# An antibody Fv against an aminoacyl-tRNA synthetase anticodon-binding domain

The target was an aminoacyl-tRNA synthetase class I anticodon-binding domain-containing protein from Pseudomonadota.

Target sequence: MVLSCDSLFADKINYDEASAGKFLKNEIISPLEDVVDSLRESDWNQESISEALKSVCEKHEIGFGKIGQPIRIAVTGGTQSPSIDQTLILLDQETVVDRIDAAIEYIKENSNEET

Starting heavy (HC) and light (LC) variable domains, each numbered sequentially: VH: QVQLQESGPGLVKPSETLSLTCTVSGGSSSSSTRNWGWIRQPPGKGLEWIGSIYKDGITVYNPSLKSRVTISVDTSKNQFSLKMNSMTAADTAVYYCARVRVRYGYNSNKPRLAYFDYWGQGTLVTVSS VL: QSALTQPPSVSGAPGQRVAISCTGSSANFGAGSEVHWYQQLPRTAPKLLIYGNSRRASGVPDRFSGSQSGTSASLVITGLQPEDEADYFCQSFLVSTGVVVFGTGTKVTVL

Predicted complex (target, then binder):
């Protein structure tokens, strides 16, 4: 599955509602905050990105799948993409960080509306 | 590591315009950053935020200063600047430039939070006739 | 425009615990606000200490911790050391207006 050109170059990302409802949950906020901090300091290549994500998973004692889908949704809007490290390097570092931050805010806003 | 350095006059006459420039350099960070701020501190006093500039050139200013402040960025020179009109003795302060860390909301260019992770050394600006 | 209120000063002996409060006005300290803290050593620029209520900046020792509840935040220094003698400022962000607000500042004196 290949990312569409639109999602790679868009300033805005529309989330698939079903995927966002399933994966963008409160429990992932803290890991995603650490992902943002780690990626900001990372060299922008596949190995450094993969190491950053692995380090966050180790810190939180979670499997890679726990952050993989939230990050895909954040940066592409859906769950269909190449491996995370391959997907992220197609975007500049600043765009990736901003999109993950936007997903964190999305989770916080929807938490305030839950019943 | 990102480094910030303020430059500009240390002495300004009352009623004139202050013009400061912050030069951004980074040893390890080569990614463009686009969120910058100015903060000042009168001698012996607390910190006062002057304003910030964000992506797409969006600026936000301290309401008490807004009528006389302009912040701009020149990405080709890795510089951003502060202009403040109608200076008075009350504007005597150390002026700091800083990098702003920002979280943007979903599909928004409006910051949801902002804080300052690196600061320049500061430059004293005295307003005196 | 409302500043965040901090005590003007706190003091402690080496090894002791000090706490610095940071209280928002009812008009400006909104729900979901995150509070950040800066340390300013004598004759130096401020340095980021804590961000996002409780996250330590790089290189900040574990003896510094932050928390936030309601319209109040706290910075705690345990195991107080002479080099901690500085001014400490809290800071928040008003999402509705985009305005940055600093606290009034607290001088920590090590006895």
């Amino acid at each position: 599955m290949v990312l569409s050109c639109d999602s790679l170059f868009a300033d805005k990302i529309n989330y698939d509602e079903a995927s966002a409802g399933k994966f963008l949950k409160n429990e992932i906020i803290s890991p995603l905050e650490d992902v943002v901090d780690s990626l900001r300091e990372s060299d922008w290549n596949q190995e450094s990105i993969s190491e950053a994500l692995k380090s966050v998973c180790e810190k939180h004692e979670i499997g890679f799948g726990k952050i993989g889908q939230p990050i895909r949704i954040a940066v592409t809007g859906g769950t269909q993409s190449p491996s995370i490290d391959q997907t992220l390097i197609l975007l500049d570092q600043e765009t990736v960080v901003d999109r993950i931050d936007a997903a964190i805010e999305y989770i916080k806003e929807n938490s305030n509306e839950e019943t | 590591q990102v480094q910030l350095q303020e430059s500009g006059p240390g002495l300004v006459k009352p009623s004139e315009t202050l013009s400061l420039t912050c030069t951004v350099s980074g040893g390890s960070s080569s990614s463009s950053t686009r969120n910058w701020g100015w903060i000042r501190q009168p001698p012996g006093k607390g910190l006062e935020w002057i304003g910030s500039i964000y992506k797409d050139g969006i600026t936000v200013y301290n309401p008490s200063l807004k009528s006389r402040v302009t912040i701009s960025v020149d990405t080709s020179k890795n510089q951003f600047s502060l202009k403040m009109n109608s200076m008075t003795a009350a504007d005597t302060a150390v002026y700091y430039c800083a990098r702003v860390r920002v979280r943007y909301g979903y599909n928004s260019n409006k910051p949801r939070l902002a804080y300052f992770d690196y600061w320049g050394q500061g430059t004293l600006v005295t307003v005196s006739s | 425009q409302s500043a965040l209120t901090q005590p003007p000063s706190v003091s402690g002996a080496p090894g002791q615990r000090v706490a610095i409060s940071c209280t928002g006005s009812s008009a400006n300290f909104g729900a979901g606000s995150e509070v950040h803290w800066y340390q300013q050593l004598p004759r130096t620029a401020p340095k980021l200490l804590i961000y996002g209520n409780s996250r330590r900046a790089s290189g900040v020792p574990d003896r510094f911790s932050g928390s936030q509840s309601g319209t109040s935040a706290s910075l705690v220094i345990t195991g107080l050391q002479p080099e901690d003698e500085a001014d400490y400022f809290c800071q928040s962000f008003l999402v509705s207006t985009g305005v940055v607000v600093f606290g009034t500042g607290t001088k920590v004196t090590v006895l």

All structures and binding outcomes here are predictions, with no experimental measurements behind them.

## CDR-H3, CDR-H1 and the acidic helix

For HC R112M, the predicted binding verdict was much worse than for the starting design. In CDR-H3, R112 had packed against target E105 and formed salt bridges with E105 and E109. Methionine offered length without charge, and the variant could not be placed reliably on the target. This pose seemed to depend on pairing with those glutamates.

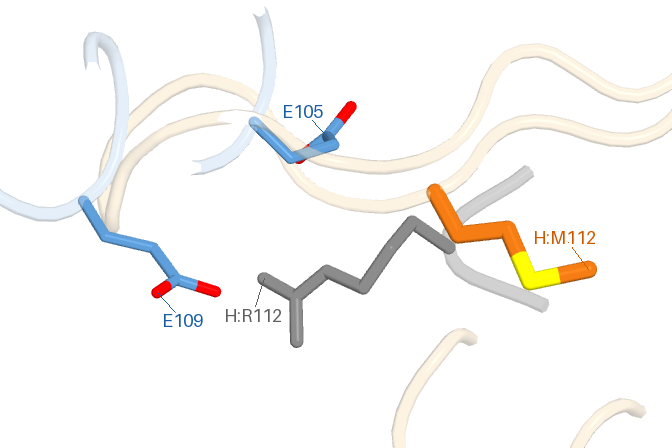
HC R112M laid onto the earlier pose near target E105 and E109, with the old side chain gray, the new one orange and target residues blue. Only one of the repeated predictions is pictured each time, with dashes for its possible hydrogen bonds; the text counts only contacts that most of the models share.

The HC R34N variant was assessed next, and its modelled binding was weaker than that of the running best. From CDR-H1, R34 had rested against target E94 and paired with E94 and D98. The shorter, neutral asparagine kept no stable contact. HC K55 picked up a salt bridge to E94, apparently too little compensation, and LC E34 ended up near the similarly charged target E105.

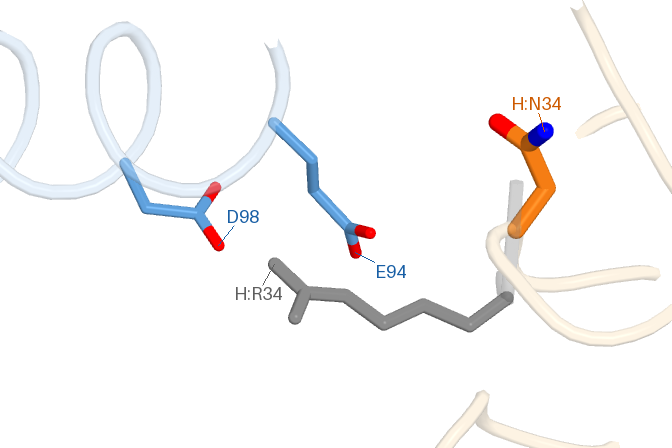
HC R34N beside target E94 and D98.

In predicted binding, HC Y104E underperformed the running best by a wide margin. This CDR-H3 tyrosine had lain against target D98, and with glutamate no convincing complex emerged. Removing the ring and placing a negative charge by an acidic helix could both have contributed.

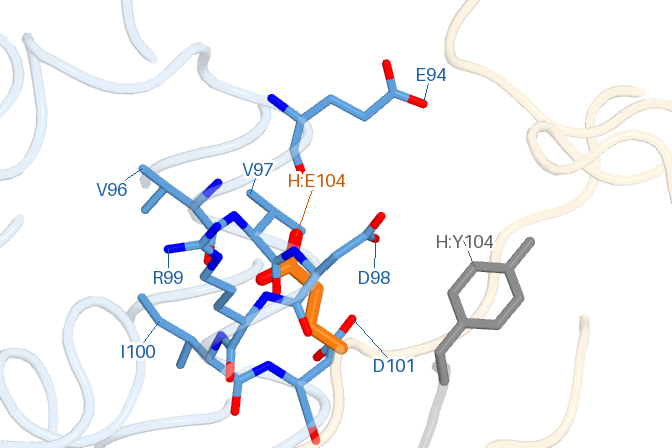
HC Y104E laid onto the earlier pose near target E94, V97, D98 and D101.

The HC S31V change probably reduced computed affinity. The CDR-H1 serine had only grazed target Q93, and valine made no lasting contact, but the pose moved. HC R101 gained a salt bridge to target D101 and HC N107 a hydrogen bond to target N14. Meanwhile, HC Y106 lost its bond to the target I13 backbone, and HC R112 and LC Y51 lost packing. Any cost likely came from this rearrangement.

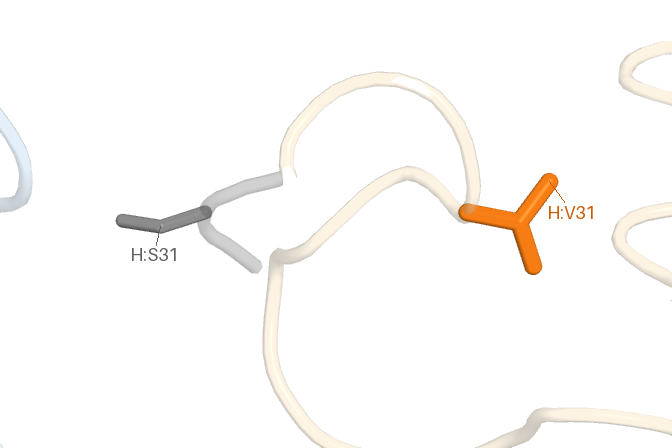
HC S31V with the old binder laid onto the new pose, and no target residue near enough to draw.

With HC V102T and G105Y together, affinity was estimated to be far lower than that of the running best. Within CDR-H3, the V102 backbone had hydrogen-bonded to target R40, while G105 had brushed target A102 and E105. The variant had no dependable pose. A tyrosine may have been too bulky so close to the helix, but neither change was tested alone.

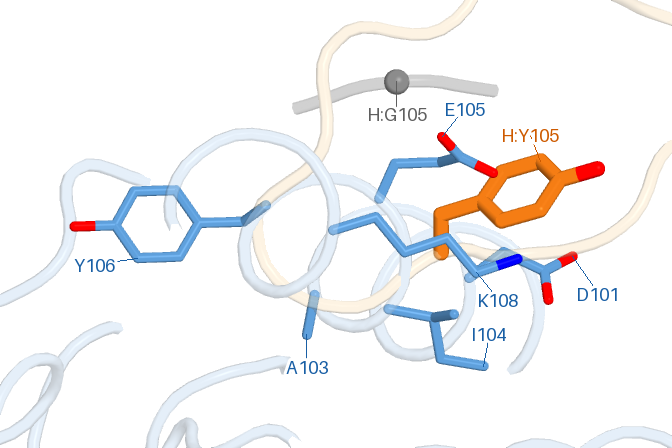
HC G105Y laid onto the earlier pose near target D101, I104, E105 and Y106.

## CDR-L3 and the CDR-H3 contacts with target E105 and E109

For LC G98Q, the predicted binding verdict was an improvement, and this became the running best. Neither glycine nor glutamine at this CDR-L3 position held a steady target contact, and HC R34 stopped packing on target E94. The contacts did not explain the gain.

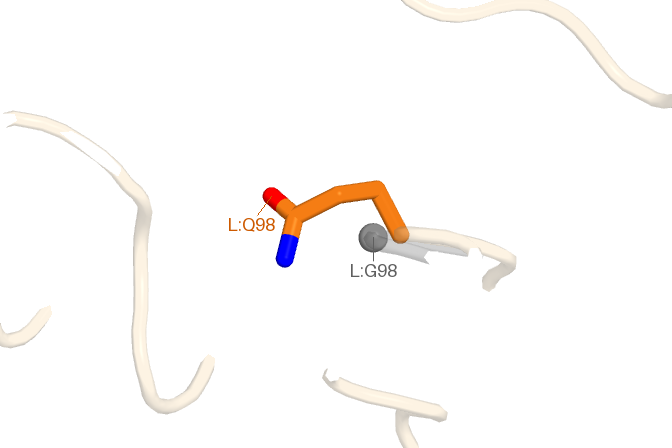
LC G98Q, with no target residue near enough to draw.

When HC R112T was assessed, its modelled binding was much weaker than that of the running best. Threonine hydrogen-bonded to target E105 but gave up the arginine's packing there and its salt bridges to E105 and E109. HC N107 also lost its bond to the target I13 backbone. As with methionine, a neutral side chain seemed unable to replace arginine in this pose.

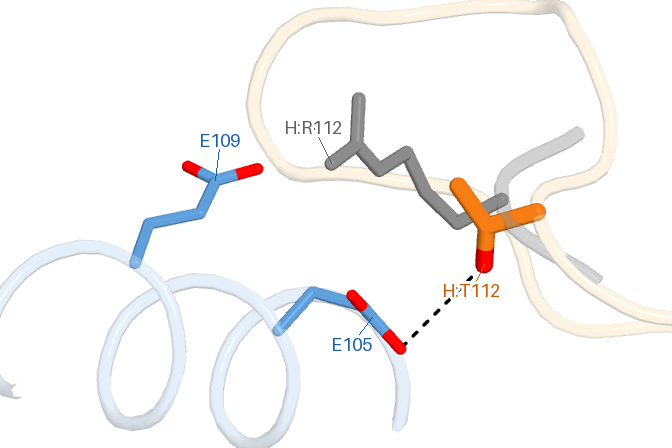
HC R112T beside target E105 and E109.

The HC G105S variant outperformed the running best in predicted binding and was carried forward. Where glycine had only skimmed target A102 and E105, serine hydrogen-bonded to E109, and the pose shifted. HC Y106 gained a backbone bond to target K12 and packing on K12 and A102, while losing its bond to the Y15 backbone. HC N107 let go of target K12 and I13. A small hydroxyl side chain plausibly fitted the tight space while engaging the nearby carboxylate.

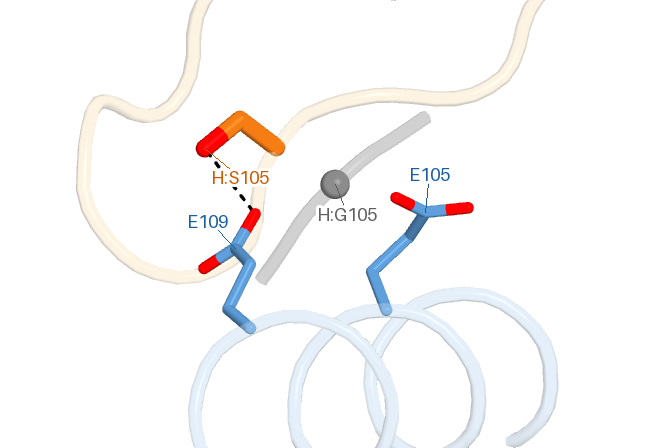
HC G105S beside target E105 and E109.

## CDR-H2, CDR-H3 and the target's N-terminal loop

The paired HC Y54F and V60L changes were roughly neutral for computed affinity and were not kept. In CDR-H2, phenylalanine packed on target L8 as tyrosine had, suggesting that the hydroxyl mattered little there. Position 60 had no persistent contact with either side chain. Elsewhere, HC Y118 lost a hydrogen bond to target E41.

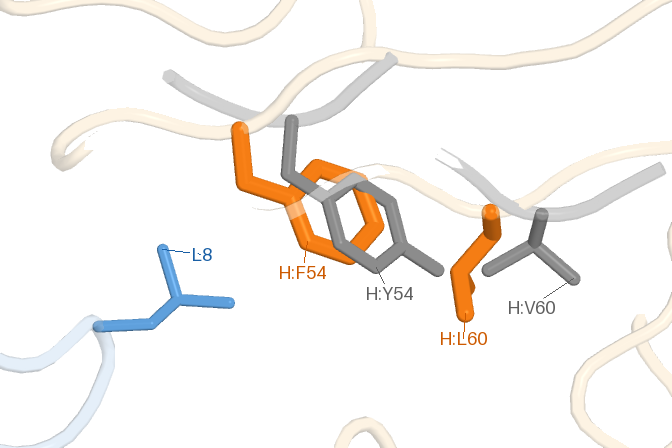
HC Y54F and V60L with target L8.

HC R112T was tried again, now with HC S105 present, and its affinity was estimated to be close to that of the running best. By this stage, arginine bridged to target E105 but no longer to E109, and it sat near the positive target K108. Threonine hydrogen-bonded to E105 and packed against it. The pose shifted, with packing gained by HC R103 and LC Y51 and contacts lost by HC Y106 and N107. With S105 holding E109, the arginine had probably become less important, so the same change could cost far less in a different background. R112 was retained.

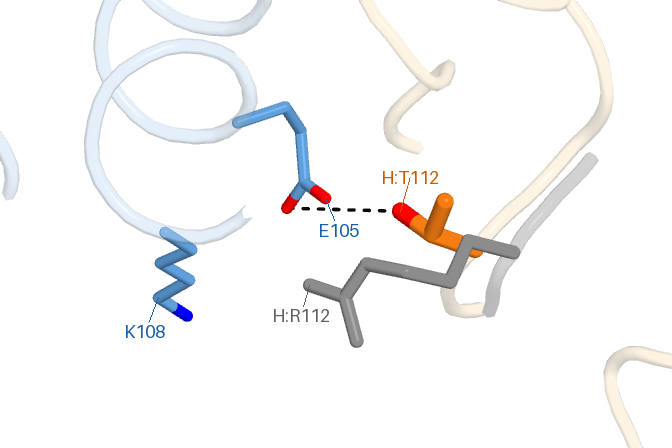
HC R112T beside target E105 and K108.

For HC D56N, the predicted binding verdict was steady, and the aspartate stayed. Both side chains packed on target L8 from CDR-H2, so the charge appeared dispensable at this stage. HC Y54 and P111 gained packing on target F9, and HC I58 on target C5, without a clear benefit.

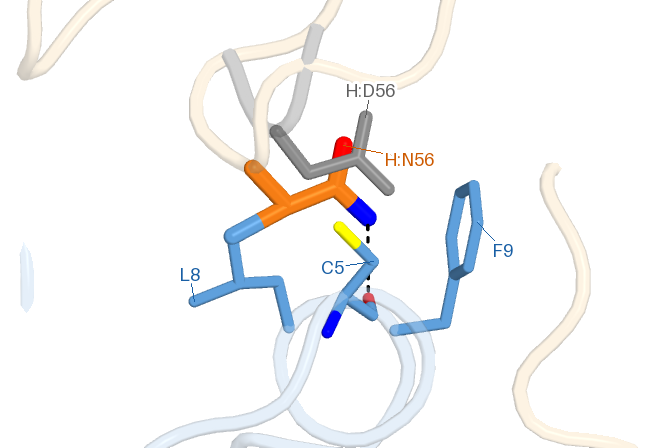
HC D56N near target C5, L8 and F9.

Next came HC Y104P, whose modelled binding was far weaker than that of the running best. In the current pose, Y104 hydrogen-bonded to the target L8 backbone and packed on L8, F9 and A10. With proline, no reliable pose was found. Proline removed the aromatic ring and hydroxyl and may also have distorted CDR-H3. Together with the glutamate result, this suggested that the tyrosine mattered in both poses.

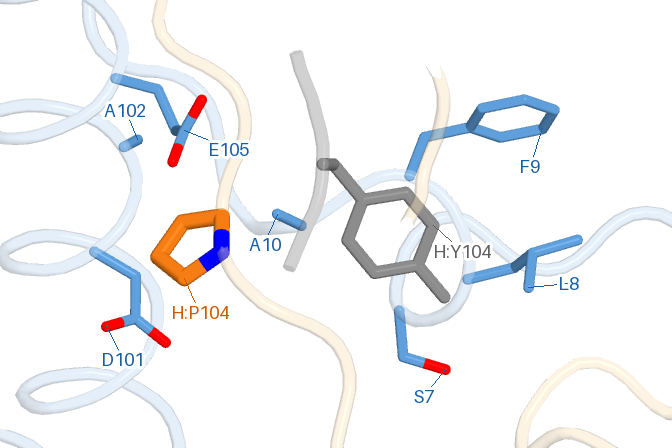
HC Y104P laid onto the earlier pose near target S7, L8, F9 and A10.

The variant combining HC N109G and D117E outperformed the running best in predicted binding and replaced it. In CDR-H3, N109 had packed on target F9, whereas glycine formed a backbone-to-backbone hydrogen bond with it. E117 kept the salt bridge that D117 had made to target R40. HC Y54 and D56 gained packing on target S7, and HC I58 on target C5. Glycine's flexibility may have let the loops meet more closely, though the effects of the changes could not be separated.

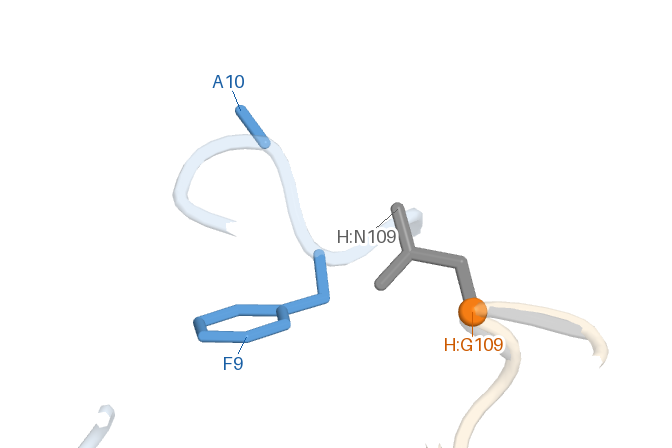
HC N109G beside target F9 and A10.

## Aromatic residues and CDR-L3 along the target loop

Together, HC Y54L and Y106S reduced computed affinity and were dropped. Y54 had packed on target S7, but leucine made no stable contact. HC Y106 had spanned the target's loop and helix, packing on K12, Y15, A102, E105 and Y106 and bonding to the I13 backbone. Serine kept only the backbone bonds to target K12 and E109 and the packing on target Y106. HC D56 also lost its hold on target S7 and L8. Reduced aromatic packing was a likely cause, although neither change was isolated.

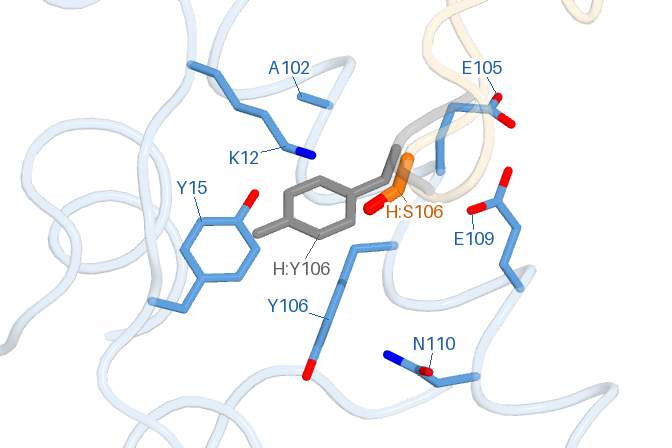
HC Y106S among target K12, Y15, A102, E105, Y106 and E109.

With LC Q98E, affinity was estimated to be close to that of the running best, and glutamine was kept. By now, Q98 packed on target D6 and hydrogen-bonded to it. Glutamate held no steady contact, perhaps because D6 repelled it, and HC Y54 and D56 lost contacts with target S7 and L8. Why these losses cost so little was unclear.

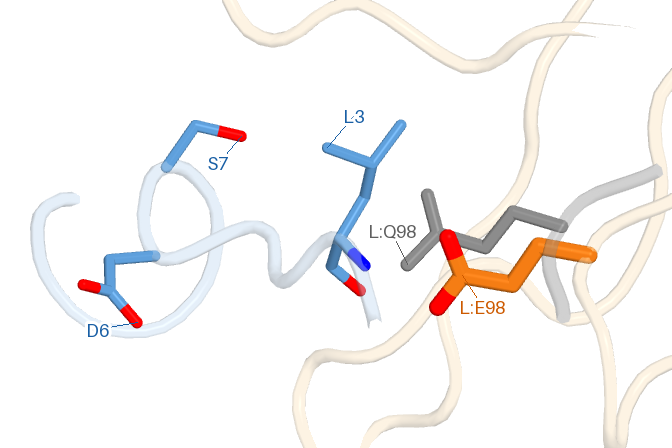
LC Q98E near target L3, D6 and S7.

## The complete interface

The best design overall carried LC G98Q with HC G105S, N109G and D117E. Its predicted binding was far better than that of the starting design, and its interface was modelled with confidence.

Final sequences: VH: QVQLQESGPGLVKPSETLSLTCTVSGGSSSSSTRNWGWIRQPPGKGLEWIGSIYKDGITVYNPSLKSRVTISVDTSKNQFSLKMNSMTAADTAVYYCARVRVRYSYNSGKPRLAYFEYWGQGTLVTVSS VL: QSALTQPPSVSGAPGQRVAISCTGSSANFGAGSEVHWYQQLPRTAPKLLIYGNSRRASGVPDRFSGSQSGTSASLVITGLQPEDEADYFCQSFLVSTQVVVFGTGTKVTVL

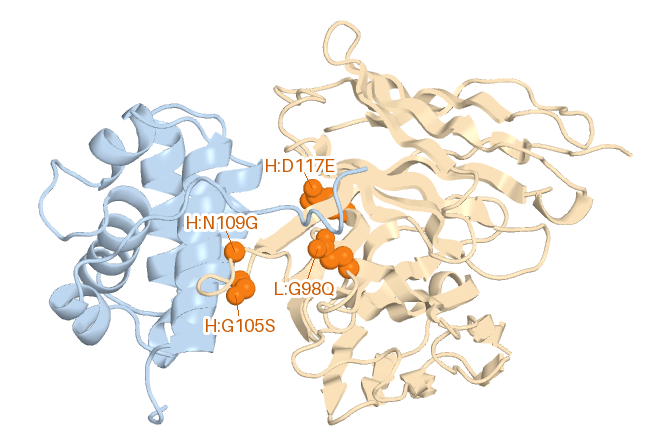
The final complex, with the target pale blue, the binder pale orange and side chains that differ from the start shown as orange spheres.

Against this target, the predictions favored positive side chains facing the acidic helices. HC R34 paired with target E94, HC K55 with D98, HC R103 with E33, D101 and E105, and LC R55 with D34 and D37. HC R112 paired with target E105, and its charge became replaceable after a small hydrogen-bonding residue, HC S105, engaged E109. Acidic HC E117 and LC E34 met target R40 and K108. Of these charged positions, only HC 34 and 112 were varied alone.

At the target's N-terminal loop, the predictions favored tyrosines at HC 104 and 106, the former along S7 to F9 and the latter reaching from K12 and Y15 to the helix. The best design also had glycine at HC 109 against the target F9 backbone, an aromatic ring at HC 54 and a neutral amide at LC 98 beside target D6. The models argued against glutamate or proline at HC 104, asparagine at HC 34, and removing the charge at HC 112 without other support for target E109. More tentatively, they disfavored a bulky residue at HC 105, valine at HC 31 and the loss of the rings at HC 54 and 106.